# Shaping an antibody against a Hadesarchaea LAGLIDADG protein

One glutamate on a helix of the target meets all three heavy-chain CDR loops of the starting antibody. The target is a homing endonuclease LAGLIDADG domain-containing protein from a Hadesarchaea archaeon, possibly a single domain of it, and the binder is an Fv. Every structure and binding effect described here is computed, not measured.

Target sequence: MYQKERDWILGYLEAKGSFTLNMVRAKDRLYQNPAFFLSQKEREPLLLLRDLTGWGEVRKVGRLYRWEIRRKREVMMLLEFLEGGFRTPTKRRQYEKWKEAVLQWKQRGRS

Starting design: VH: QVQLVQSGPEVKKPGTSMKISCKASGFNVTDYYIQWVRQARGQRLEWIGWIGMLFGLTNYAQKFQERVTITRDMSTSTAYMELSSLRSEDTAVYYCAATGVGLTWLAYWGQGTLVTVSS VL: DIQMTQSPSSLSASVGDRVTITCRASQSTGKGVNWYQQKPGRAPKLLIYASRILASGVPSRFSGSGSGTDFTLTISSLQPEDFATYYCQQNENDLYTFGQGTKLEIK

Binder residues carry H: or L: for the heavy or light chain and are numbered sequentially along each chain, not by an antibody scheme. Residues without a prefix, such as that glutamate, E80, belong to the target. Each variant is compared with the reference, the best design so far.

## 1. Position H:54

L to D at position H:54 is predicted to be neutral, and the reference stays. This CDR-H2 leucine lies against E80 and E83, whereas aspartate only grazes E80. The leucine's contacts therefore seem to contribute little.

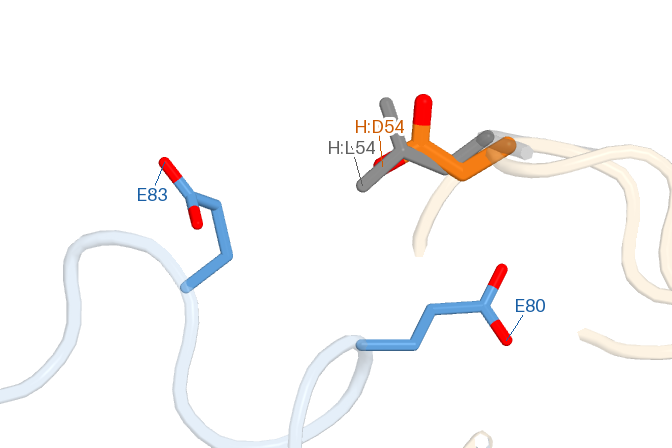
L to D at H:54 near E80 and E83, with the old side chain gray, the new one orange and target residues blue. Dashes in these pictures mark polar contacts in a single prediction; the text counts only contacts that most of the models share.

## 2. Position H:57

With L to E at position H:57, predicted affinity hardly moves, so the reference stands. The CDR-H2 leucine brushes R73, M76 and M77. Glutamate brings a negative charge close to E80, normally unfavorable, yet this lightly engaged position appears to tolerate it.

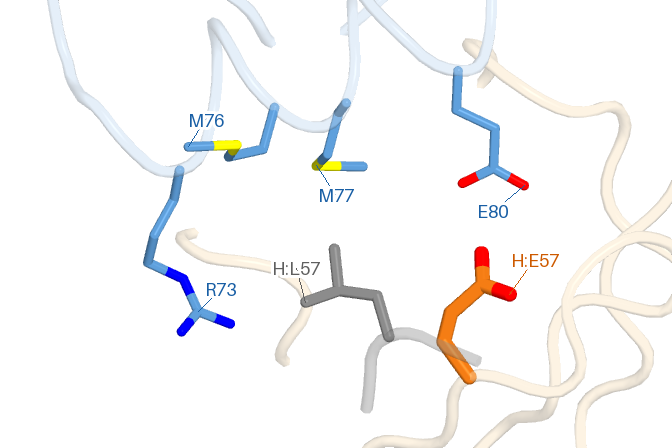
L to E at H:57, with R73, M76, M77 and E80.

## 3. Positions H:107 and L:49

A to L at position H:107 with Y to F at position L:49 comes out level in the prediction and is not kept. The longer CDR-H3 side chain makes fuller contact with M1. At framework position L:49, phenylalanine loses the M1 contact and, lacking a hydroxyl, the hydrogen bond to E5, but still rests against E5 and L52.

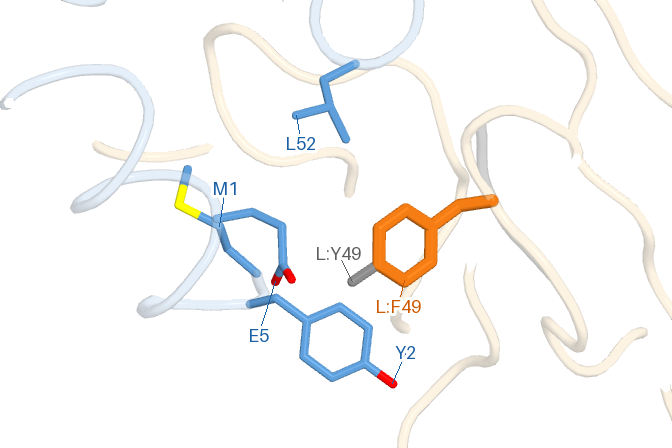
Y to F at L:49, with M1, Y2, E5 and L52.

## 4. Position H:102

G to S at position H:102 is predicted to be strongly deleterious and is dropped. This CDR-H3 glycine sits just within reach of L52, T53, W55 and F81. With serine, the complex cannot be modelled reliably. There may be no room for a side chain, or the loop may need backbone angles that glycine adopts most easily.

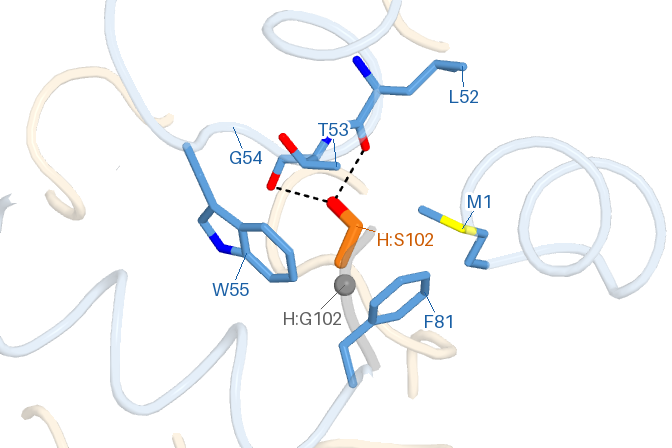
G to S at H:102, with M1, L52, T53, G54, W55 and F81.

## 5. Positions H:103 and H:105

Combining L to E at position H:103 with W to S at position H:105 sharply decreases predicted affinity, leaving the reference in place. Both original CDR-H3 residues cover L52, with the leucine also meeting Y2 and the tryptophan E5. The variant has no trustworthy binding geometry. Loss of hydrophobic cover is a plausible cause, though the two effects cannot be separated.

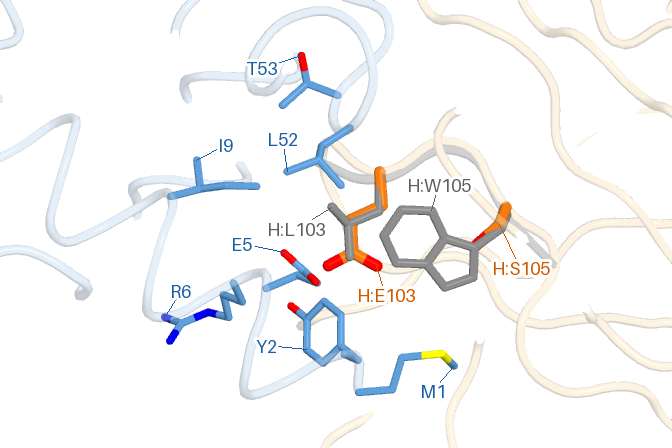
L to E at H:103 and W to S at H:105, laid onto the reference pose with M1, Y2, E5, R6, I9, L52 and T53.

## 6. Position H:104

T to N at position H:104 is predicted to be beneficial, and the variant becomes the reference. Threonine in this CDR-H3 position leans on T53. Asparagine keeps that contact, reaches G54 and hydrogen-bonds to the D51 backbone, while its own backbone bonds to that of L52.

Here a target helix ends in a loop, and such ends often expose carbonyls that an amide can satisfy. This probably outweighs the lost salt bridge between L:K31 and E74.

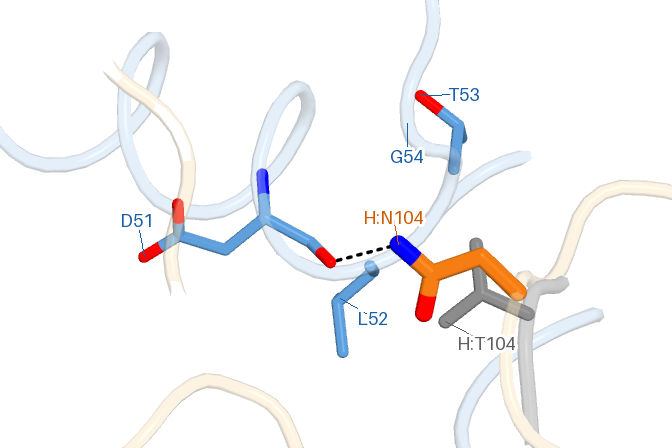
T to N at H:104, with D51, L52, T53 and G54.

## 7. Positions H:102 and H:103

G to N at position H:102 plus L to Y at position H:103 comes out far behind in the prediction and is discarded. In the reference, the glycine skims I9, L52, T53, W55 and F81, and the leucine contacts Y2, E5 and L52. No dependable placement emerges for the variant. Crowding is plausible, and losing the glycine could be enough, given variant 4.

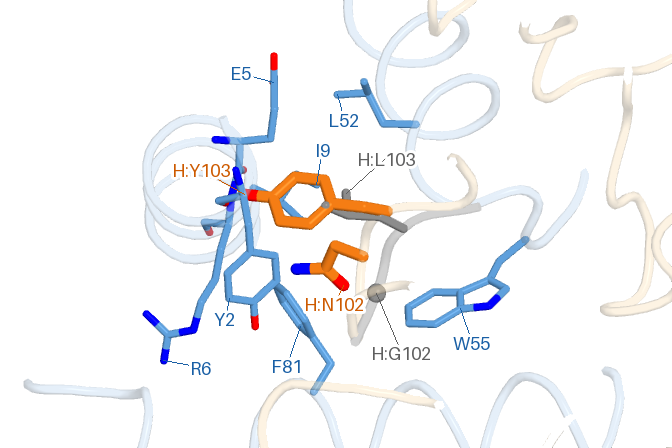
G to N at H:102 and L to Y at H:103, laid onto the reference pose with Y2, E5, R6, I9, L52, W55 and F81.

## 8. Positions H:57 and H:102

Predicted affinity decreases steeply for L to A at position H:57 with G to T at position H:102, so neither is kept. Alanine gives up the leucine's contact with M76. Threonine presses against T53, but neighboring H:L103 comes away from E5 and L52. A side chain at H:102 may displace the loop, although the alanine could share the cost.

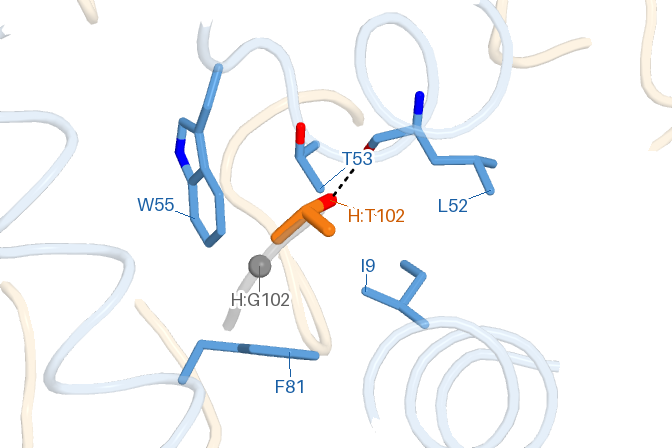
G to T at H:102, with I9, L52, T53, W55 and F81.

## 9. Positions H:31 and H:54

D to N at position H:31 and L to A at position H:54 are together predicted to be neutral, and the reference is unchanged. In CDR-H1, asparagine stays against Y2 without the earlier backbone hydrogen bond. Alanine loses the leucine's packing and backbone bond with E80. As in variant 1, the leucine looks dispensable.

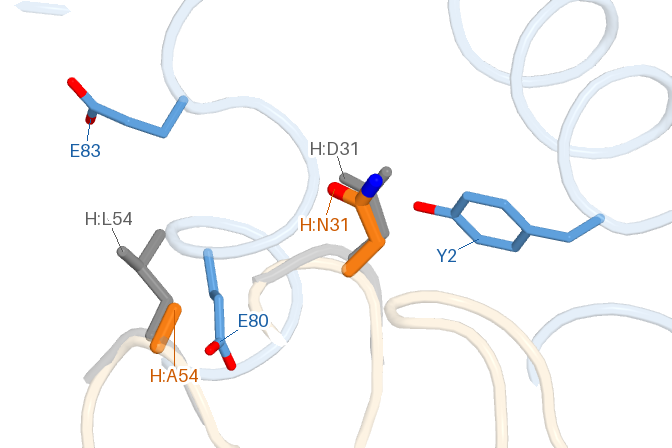
D to N at H:31 and L to A at H:54, with Y2, E80 and E83.

## 10. Positions H:54 and H:101

L to K at position H:54 with V to Q at position H:101 comes out ahead in the prediction, and both enter the reference. Lysine retains the leucine's contacts with E80 and adds a hydrogen bond to its backbone. In CDR-H3, valine lies against E80 and F81; glutamine leaves F81, hydrogen-bonds to E80 and makes a backbone bond to R6. Meanwhile H:D31 trades Y2 for a salt bridge with R6.

Hydrogen-bond donors plausibly suit this acidic patch, but neither substitution can be credited alone.

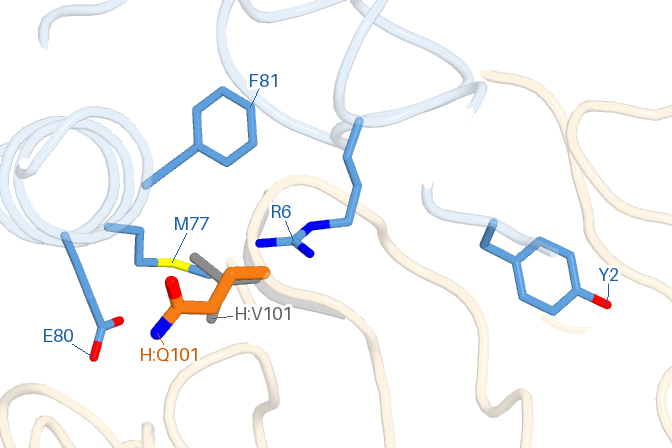
V to Q at H:101, with Y2, R6, M77, E80 and F81.

## 11. Positions H:58 and L:49

T to V at position H:58 with Y to S at position L:49 is predicted to be deleterious and is set aside. The CDR-H2 threonine's backbone bond to R73 disappears. Serine is too short to replace the tyrosine's contacts with Y2, E5 and L52, and H:D31 and H:Q101 shift from R6 to Y2. Either substitution could be responsible.

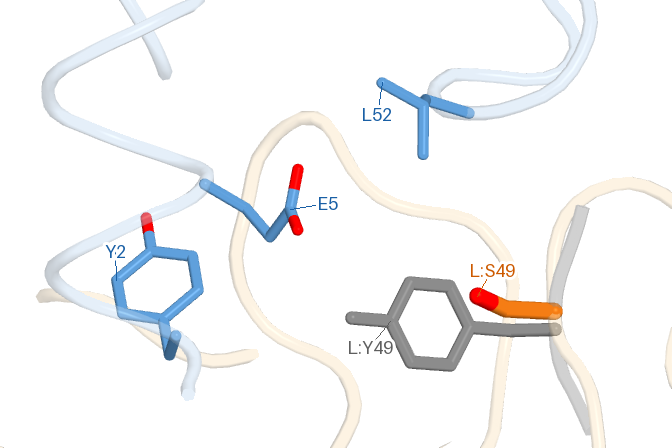
Y to S at L:49, with Y2, E5 and L52.

## 12. Position L:49

On its own, Y to R at position L:49 greatly decreases predicted affinity, and the reference holds. Arginine forms a salt bridge with E5, but the ring's packing against Y2, E5 and L52 is gone, and several heavy-chain contacts with R6 lapse. Complementary charge seems a poor exchange for a flat aromatic surface here.

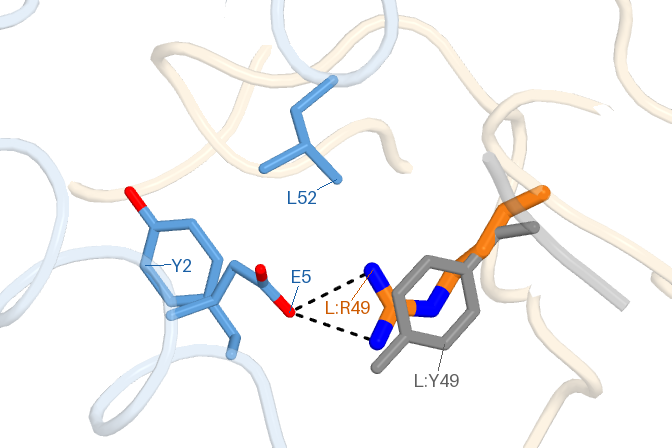
Y to R at L:49, with Y2, E5 and L52.

## 13. Position H:102

G to S at position H:102, now in the updated reference, again comes out far behind in the prediction and is dropped. The glycine's light contacts with I9, L52, T53, W55 and F81 give way to a complex that cannot be placed with confidence. The intervening substitutions have apparently not eased the constraint.

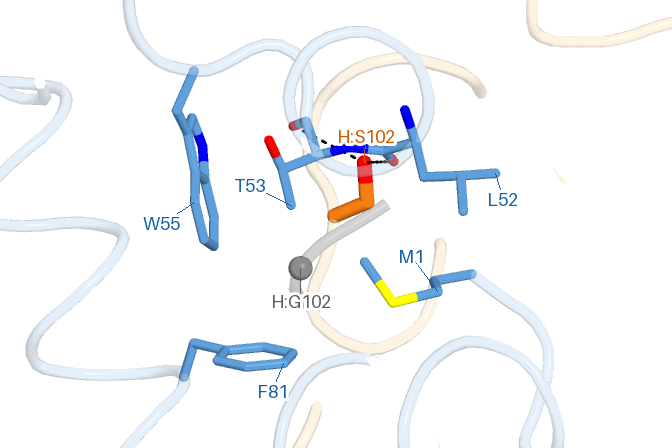
G to S at H:102, with M1, L52, T53, W55 and F81.

## 14. Positions H:108 and L:32

Predicted affinity increases with Y to L at position H:108 and G to A at position L:32, making this the new reference. The CDR-H3 tyrosine only brushes Y2, whereas leucine settles against M1, which H:F27 and H:Y32 now also engage. In CDR-L1, alanine packs against D51 in place of glycine's backbone hydrogen bond. Enclosing the nonpolar methionine may help, but the alanine's share is unknown.

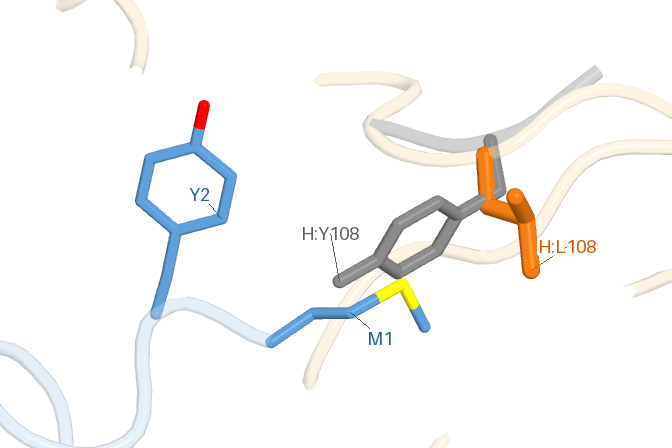
Y to L at H:108, with M1 and Y2.

## 15. Positions H:56 and L:49

Pairing G to D at position H:56 with Y to F at position L:49 is predicted to be neutral, so the reference remains. The CDR-H2 aspartate, like glycine, scarcely reaches E80. Phenylalanine preserves the packing against Y2, E5 and L52 without the hydrogen bond to E5. With variant 3, this suggests that the ring matters more than its hydroxyl.

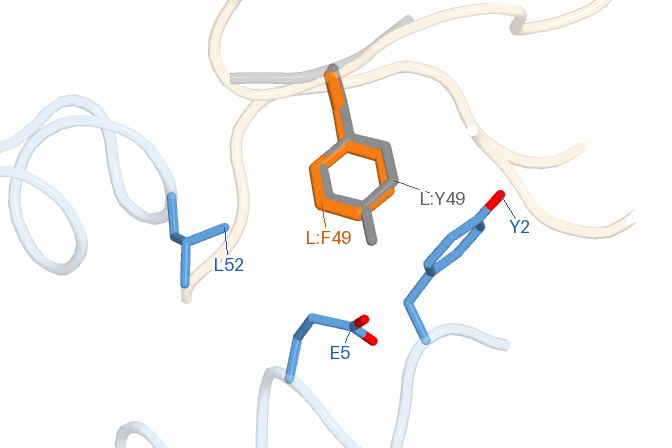
Y to F at L:49, with Y2, E5 and L52.

## 16. Positions H:58 and L:49

T to R at position H:58 with Y to D at position L:49 is predicted to be highly deleterious and is not adopted. Arginine loses the backbone bond to R73 and finds no lasting partner. Aspartate leaves Y2 and E5 and only grazes L52. The missing ring may again matter, though H:58 could contribute too.

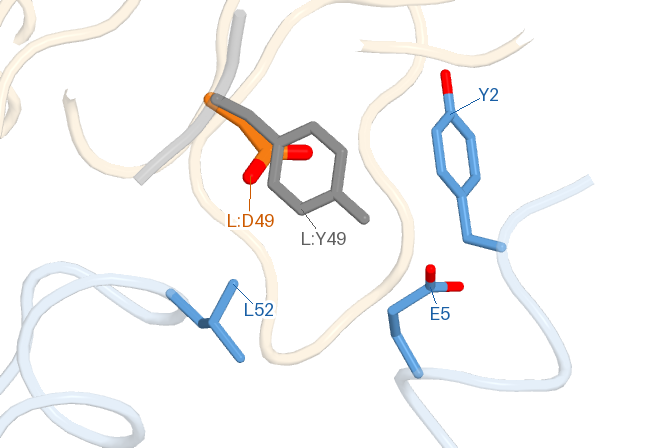
Y to D at L:49, with Y2, E5 and L52.

## 17. Position H:102

Predicted affinity decreases heavily with G to R at position H:102, and the reference is retained. Arginine makes no persistent contact where glycine approaches I9, L52, T53, W55 and F81. Farther away, H:V2 and H:F27 lose M1, and H:K54 loses its bond to the E80 backbone. The loop probably cannot accommodate the side chain without disturbing the wider fit.

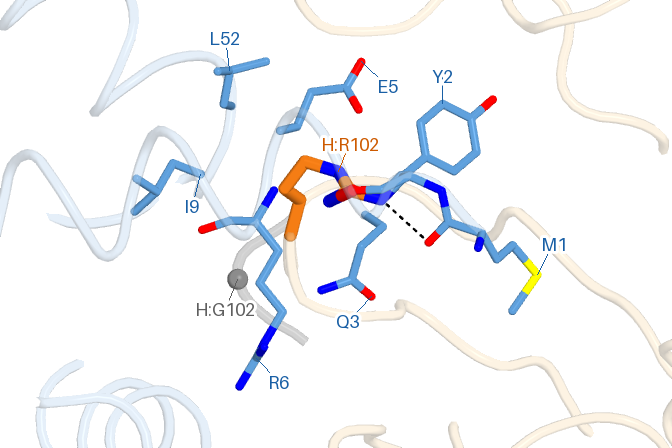
G to R at H:102, with M1, Y2, Q3, E5, R6, I9 and L52.

## The final design and what the target favors

Variant 14 is the best overall and comes out far ahead of the start in the prediction, with a confidently modelled interface. It carries H:K54, H:Q101, H:N104, H:L108 and L:A32.

Final design: VH: QVQLVQSGPEVKKPGTSMKISCKASGFNVTDYYIQWVRQARGQRLEWIGWIGMKFGLTNYAQKFQERVTITRDMSTSTAYMELSSLRSEDTAVYYCAATGQGLNWLALWGQGTLVTVSS VL: DIQMTQSPSSLSASVGDRVTITCRASQSTGKAVNWYQQKPGRAPKLLIYASRILASGVPSRFSGSGSGTDFTLTISSLQPEDFATYYCQQNENDLYTFGQGTKLEIK

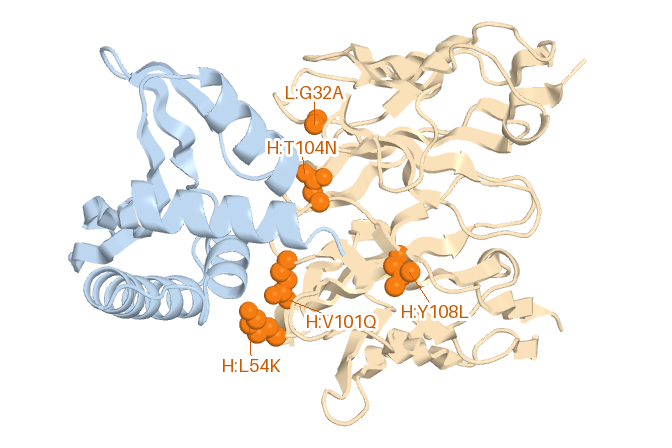
The whole final complex, with the target pale blue, the binder pale orange and side chains that differ from the start as orange spheres.

The predictions favor an interface built around L52 and its neighbors. This calls for glycine at H:102, an amide at H:104 to meet the target backbone, and an aromatic ring at L:49 against Y2, E5 and L52. Hydrophobic residues at H:103 and H:105 also look worth keeping, although neither is tested alone.

Around E80, the predictions favor the donors lysine at H:54 and glutamine at H:101 as a pair. Leucine at H:108 against M1 is likewise favored together with alanine at L:32 against D51. Positions H:31, H:54, H:56 and H:57 appear more forgiving.

The predictions argue against any side chain at H:102, against making H:103 and H:105 both polar, and against removing the ring at L:49, even to gain a salt bridge.